Scientist: A lone tryptophan sits among helical phenylalanines at this site on our target, an ABM domain-containing protein from Actinomycetes.

The target sequence is: MHMIMNRIDVPAEDAKAFEATFMESMRATLDGVPGLRRSSLLRPTEEGQPYVSTMEFDSRAGFVAWLRSDSFKAAHSDREAPGMNTSSAIEQYEEIGTITG

The starting nanobody is: EVQLLESGGGEVQPGGSLRLSCAASGFTFSNYAFSWYRQAPGKQREWVSHIQVSGDTLYAESVKGRFTISRDNAKNTLYLQMSSLRAEDTAVYYCARLVSRFFINYVVWGQGTLVTVKP

Computed backbone of the complex, before any changes:
């Protein structure tokens, strides 16, 4: 299982609009993505911690395929608009073990 | 070019009403969520209200029951109906188009429109 984490710094005053917009986008764009097992948005519980968005793919190949998909390509046109990304850090992981409980 | 242009600001007495408009151009309006923000002099920008692509709405507690956000997708226009205005509502109001996706999070801002609630 290939895990993607994006750590997103969101100012407190923007939190409600960010959460609503992010969740709506997830619902609209991630349904039916091949190889995507689960995606989540995690709210920080401590001041100074970022939001974390996650995507769990069956394999790295599934993630790479998603980056080239029509679902992802819609976001490429948005990156040309005036404005800026919030501060973020994107990390990739391979799961080496899991315990269900 | 993506543009957001606010209008409808002005001076009003306490308890009065104003309707702000945000005219959008350069993109498919119906595909995006929007918010209103405000910034009083010397203070941080404050989120006021949000409307999703679905039309679902959210409000800050300070404005709940007094302000109504709406959208007209046929006119590419976002609205904020403000009523029961108070001195603390005095601010520059901004509309904002929001994109929050896994890798891309950004906001496009309008220029702002001033609302002054006089004593």

Colleague: Every structure and binding effect here is computed rather than measured. Numbering is sequential along each chain and follows no antibody scheme.

Scientist: What does Q52K do in the binder's CDR2?

Colleague: Gln52 has no assignable contacts, because the start lacks a reliable pose. The variant is a poorer predicted binder. It cannot be placed either, so contacts offer no explanation.

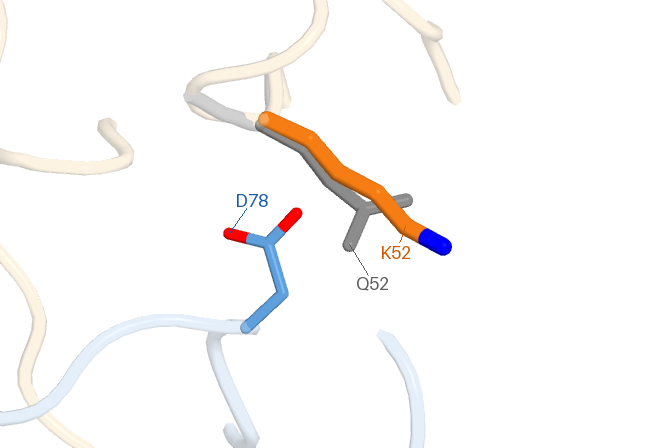
Q52K near target Asp78, with the old binder overlaid on the new pose, the old side chain gray, the new orange and target residues blue. Each close-up shows one of several predicted models, with close polar atoms joined by dashes; only those that persist from model to model count as bonds in the text.

Scientist: And L98F, in CDR3?

Colleague: Leu98 likewise has no clear partners. This substitution gives a far better predicted binder and becomes the baseline. Phe98 rests against target Asp14, Ala17 and Thr21, suggesting that a flat ring suits this helix face.

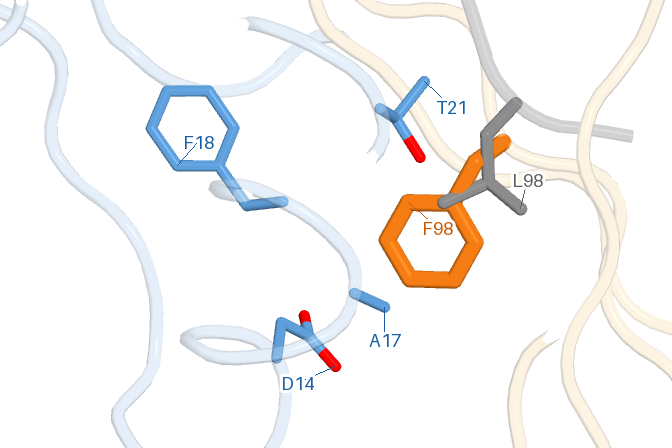
L98F with target Asp14, Ala17, Phe18 and Thr21.

Scientist: What about changing that ring with F98H?

Colleague: Phe98 touches those three helix residues. Histidine makes a better predicted binder and is kept. It retains target Ala17 and Thr21, while binder Asn105 and Tyr106 reach target Phe18 and Met84, respectively. A smaller, polar ring may fit better beside the threonine hydroxyl.

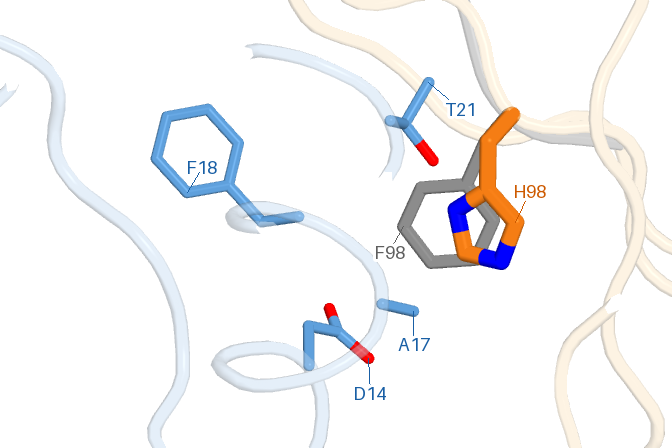
F98H with target Asp14, Ala17, Phe18 and Thr21.

Scientist: How does S100Y fare, further along CDR3?

Colleague: Ser100 touches target Phe18, Thr21 and Phe22, with a backbone hydrogen bond to Ser25. The result is a poorer predicted binder. Tyrosine adds target Ala17 but loses that bond, and binder Phe102 and Asn105 lose packing, perhaps because its bulk shifts the loop.

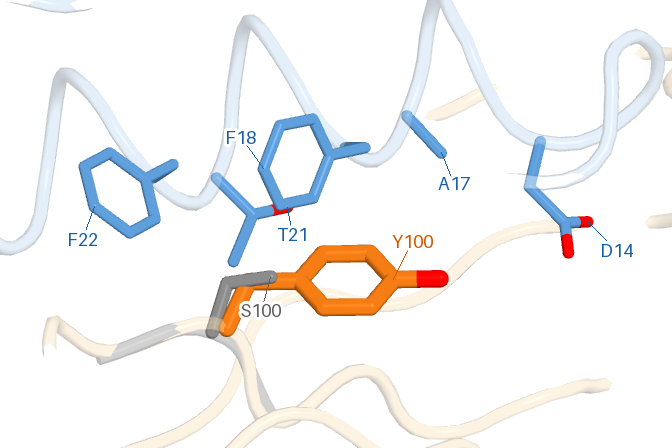
S100Y with target Ala17, Phe18, Thr21 and Phe22.

Scientist: And next door, R101L?

Colleague: Arg101 lies against target Ala75 and His76, hydrogen bonding to the Ala75 backbone. Leucine makes a far poorer predicted binder, with no dependable pose. Its side chain cannot supply that bond, which may anchor the loop.

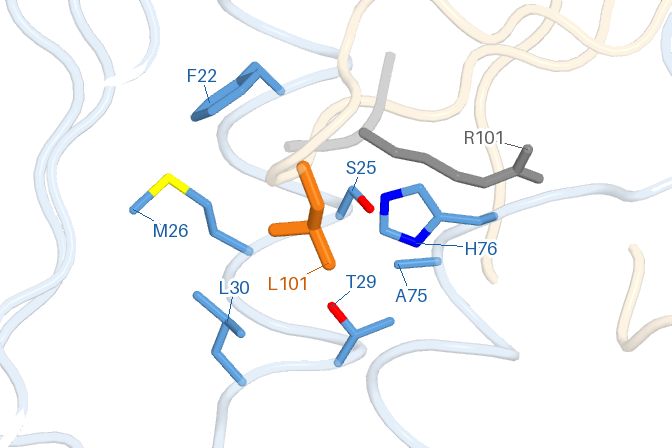
R101L with target Ser25, Met26, Ala75 and His76.

Scientist: What happens with Y32W/S100D?

Colleague: Tyr32, in CDR1, touches and hydrogen bonds to target Asp78, while Ser100 sits against the helix carrying target Thr21. This is a far poorer predicted binder, and its placement is uncertain. Losing the tyrosine hydroxyl or burying a charge could be responsible.

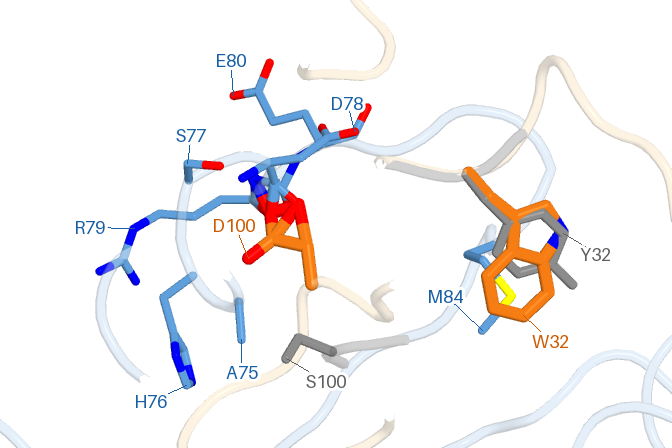
Y32W/S100D near target His76, Asp78 and Glu80, with the old binder overlaid on the new pose.

Scientist: Does the CDR3 charge reversal R97E matter?

Colleague: Arg97 only grazes target Asp78 and Glu80. Predicted binding is about the same, so the baseline stays. Glu97 forms a salt bridge with target Arg79, suggesting that this mixed-charge loop accommodates either sign.

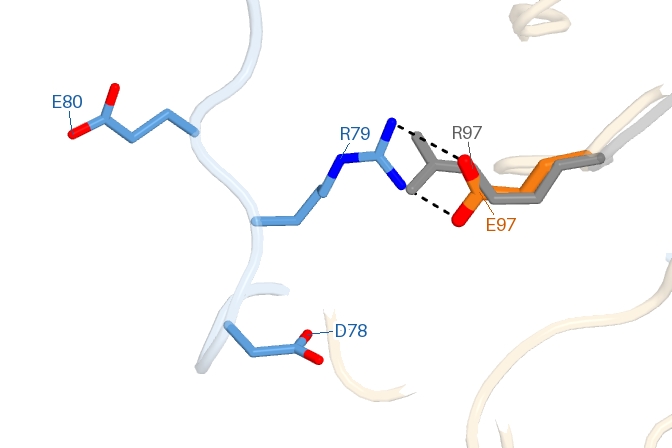
R97E with target Asp78, Arg79 and Glu80.

Scientist: What about H50L/V107I?

Colleague: His50, in CDR2, touches target Ala17 and hydrogen bonds to Thr21; Val107, in CDR3, has no steady partner. Together the substitutions make a better predicted binder, and both carry forward. Leu50 packs against target Thr21, which now hydrogen bonds to binder Ser100, and Ile107 brushes target Asp14. Binder Trp47 also reaches target Ala17. This rearrangement may help, but neither substitution can be credited alone.

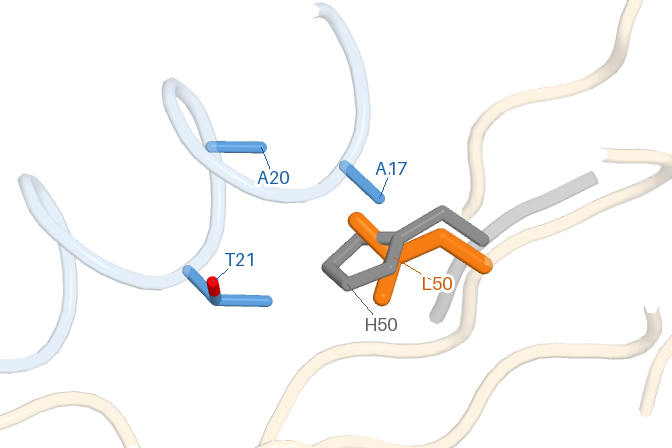
H50L with target Ala17, Ala20 and Thr21.

Scientist: And H98F on this baseline?

Colleague: His98 now touches just target Thr21. Restoring phenylalanine yields a poorer predicted binder. It adds target Ala17, but Thr21 loses its packing with binder Leu50 and its hydrogen bond with binder Ser100. The larger ring probably disturbs its neighbours.

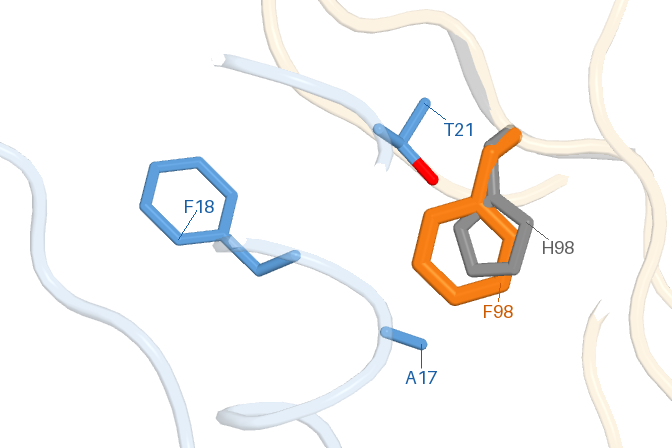
H98F with target Ala17, Phe18 and Thr21.

Scientist: How does S35R/Y106L do?

Colleague: Ser35, in CDR1, skims target Ala17; Tyr106, in CDR3, hydrogen bonds to target Asp78 and touches Ala81. The pair gives a far poorer predicted binder without a trustworthy pose. Crowding by arginine and loss of the tyrosine's bond are both plausible causes.

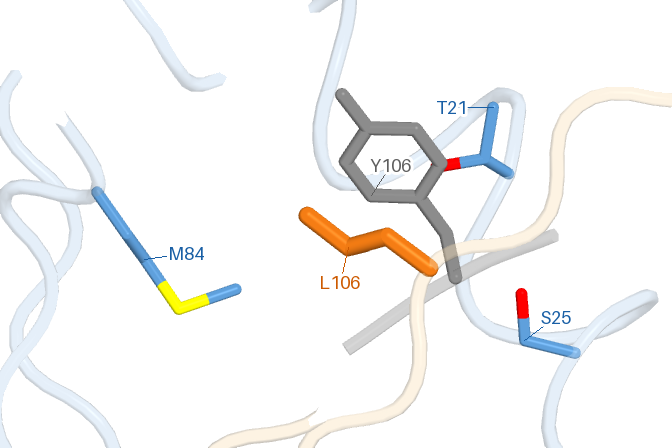
Y106L near target Thr21, Ser25 and Met84, with the old binder overlaid on the new pose.

Scientist: What does H98S do?

Colleague: It removes the ring lying against target Thr21. The variant is a far poorer predicted binder and cannot be placed confidently. Polarity alone apparently does not replace the ring.

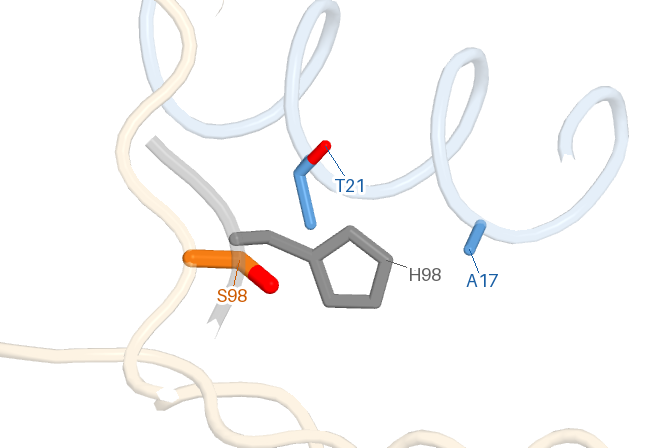
H98S with target Ala17 and Thr21.

Scientist: And Q52R?

Colleague: Gln52 rests against target Ala20 and Glu24. Arginine produces a poorer predicted binder. It keeps both contacts and adds a hydrogen bond to the Ala20 backbone, though binder Trp47 leaves target Ala17. The contacts do not clearly explain this; together with lysine, it hints that long cations fit poorly here.

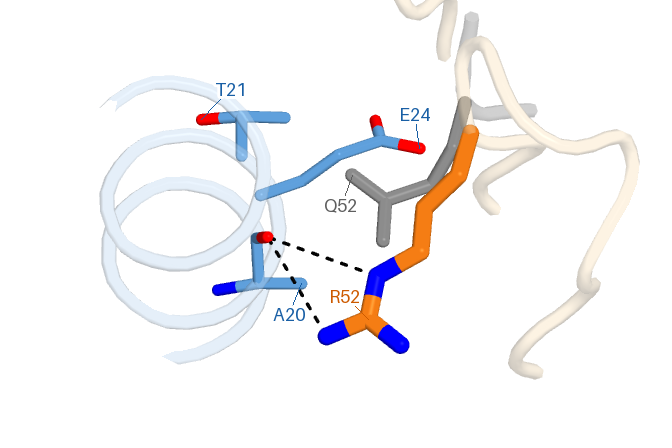
Q52R with target Ala20, Thr21 and Glu24.

Scientist: What about H98L?

Colleague: Again, the histidine's partner is target Thr21. With leucine back, the design is a far poorer predicted binder. Leu98 still touches Thr21, but binder Ser100 loses its hydrogen bond there, and binder Trp47 and Asn105 lose packing. A flat ring may organize these neighbours better than a branched chain.

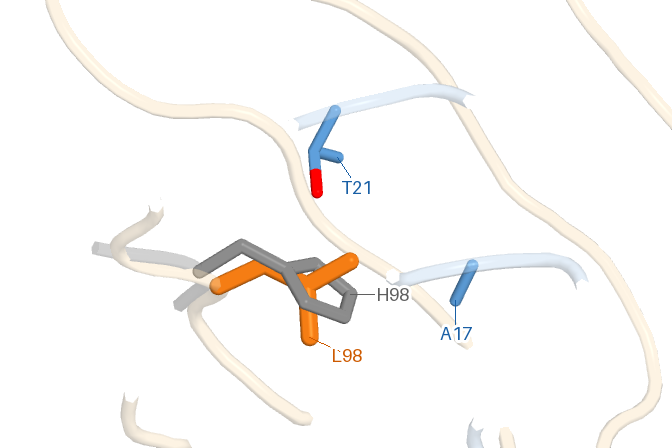
H98L with target Ala17 and Thr21.

Scientist: How does Y106E compare with the baseline?

Colleague: Tyr106 engages target Asp78 and Ala81. Glutamate makes a poorer predicted binder. It finds no lasting contact, possibly because target Asp78 and Glu80 repel it.

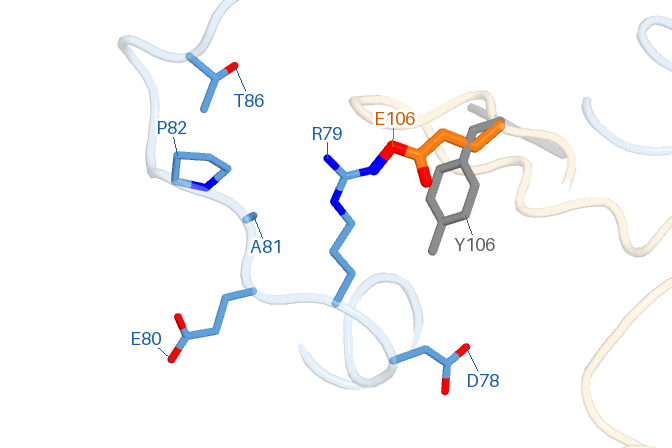
Y106E with target Asp78, Arg79, Glu80 and Ala81.

Scientist: And R97N/R101Y?

Colleague: In this baseline Arg97 forms a salt bridge with target Asp78, while Arg101 holds target Ala75 and His76. The variant is a poorer predicted binder. Asn97 has no steady partner, Tyr101 keeps only His76, and binder Phe103 lets go of that histidine. Either arginine's loss could matter.

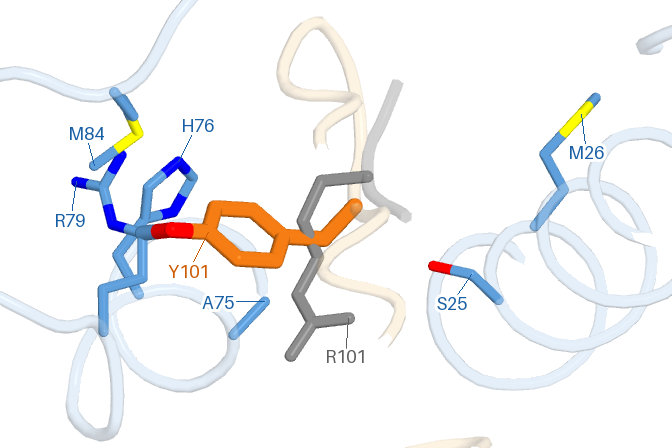
R101Y with target Ser25, Met26, Ala75 and His76.

Scientist: What happens with Y32F/A33Y in CDR1?

Colleague: Tyr32 hydrogen bonds to target Asp78, and Ala33 sits against target Thr21. A far poorer predicted binder results, with no reliable pose. The missing hydroxyl at 32, the added bulk at 33, or both may be to blame.

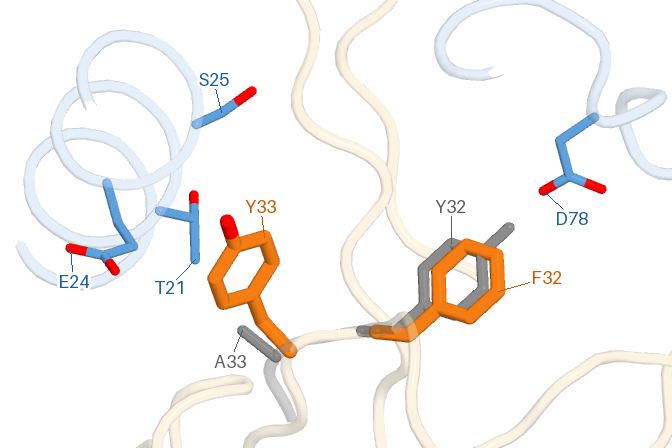
Y32F/A33Y with target Thr21, Glu24, Ser25 and Asp78.

Scientist: What does N105L do in CDR3?

Colleague: Asn105 nestles against target Phe18 and Phe22. This variant is a far poorer predicted binder. Leucine keeps Phe18 but trades Phe22 for target Met84 and Thr86, with a backbone hydrogen bond to the latter. Binder Ala33 and Phe102 lose packing, so the new contacts may come at the cost of overall fit.

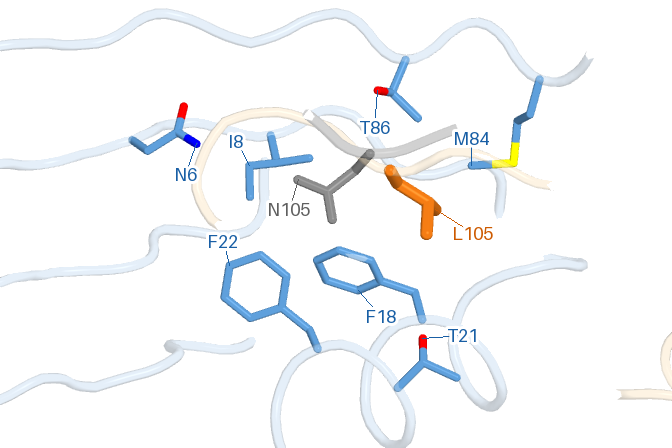
N105L with target Phe18, Phe22, Met84 and Thr86.

Scientist: And Y106M?

Colleague: Tyr106 bonds to target Asp78 and leans on Ala81. Methionine leaves a poorer predicted binder. It merely brushes the target loop around Ala81 and Met84, suggesting that a flexible hydrophobic chain cannot replace the ring and hydroxyl.

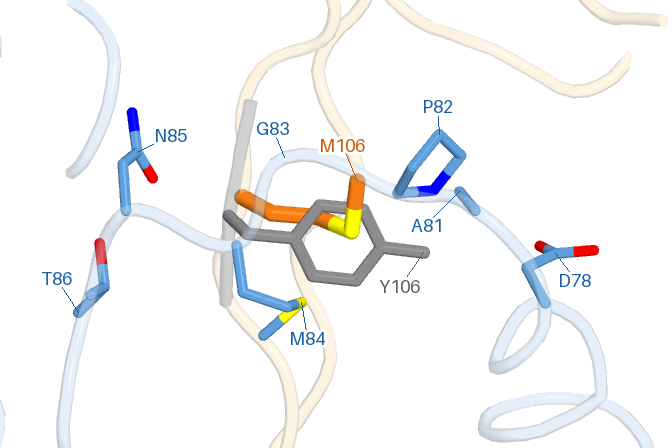
Y106M with target Asp78, Ala81, Gly83, Met84 and Asn85.

Scientist: Which variant ranks highest overall?

Colleague: The one carrying H50L/L98H/V107I. It is a far better predicted binder than the start, with a moderately confident interface.

Its sequence is: EVQLLESGGGEVQPGGSLRLSCAASGFTFSNYAFSWYRQAPGKQREWVSLIQVSGDTLYAESVKGRFTISRDNAKNTLYLQMSSLRAEDTAVYYCARHVSRFFINYIVWGQGTLVTVKP

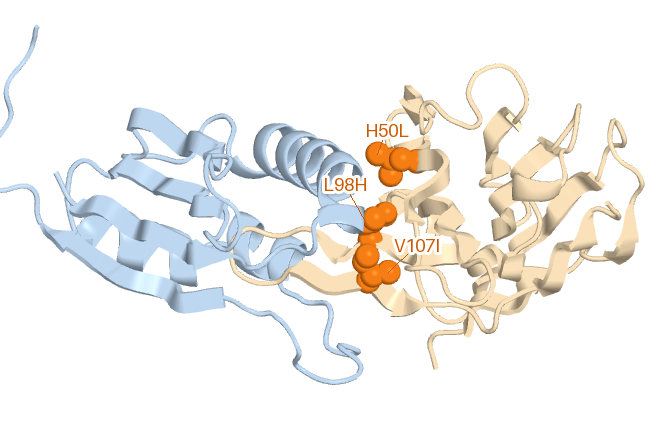
The final complex, with the target pale blue, the binder pale orange and side chains differing from the start as orange spheres.

Scientist: So what does this target want from a binder?

Colleague: The predictions favor an interface led by CDR3. Binder Phe102 and Phe103 both meet the target's tryptophan, Trp66, in a hydrophobic patch including Met26, Met55, Phe63 and Phe72, though no variant tests either position.

Around target Thr21, they favor a compact polar ring at binder position 98, small Ser100 and probably Ala33, and Leu50, assessed only alongside Ile107. Binder Asn105 suits target Phe18 and Phe22, while binder Gln52, Val53 and Ser54 meet target Glu24. Hydrogen bond donors complete the interface: binder Arg101 for the target's Ala75 backbone, and binder Tyr32 and Tyr106 for target Asp78.

On the binder, the predictions argue against bulk at 100, long cations at 52, leucine at 101 or 105, and giving up the ring at 98 or 106.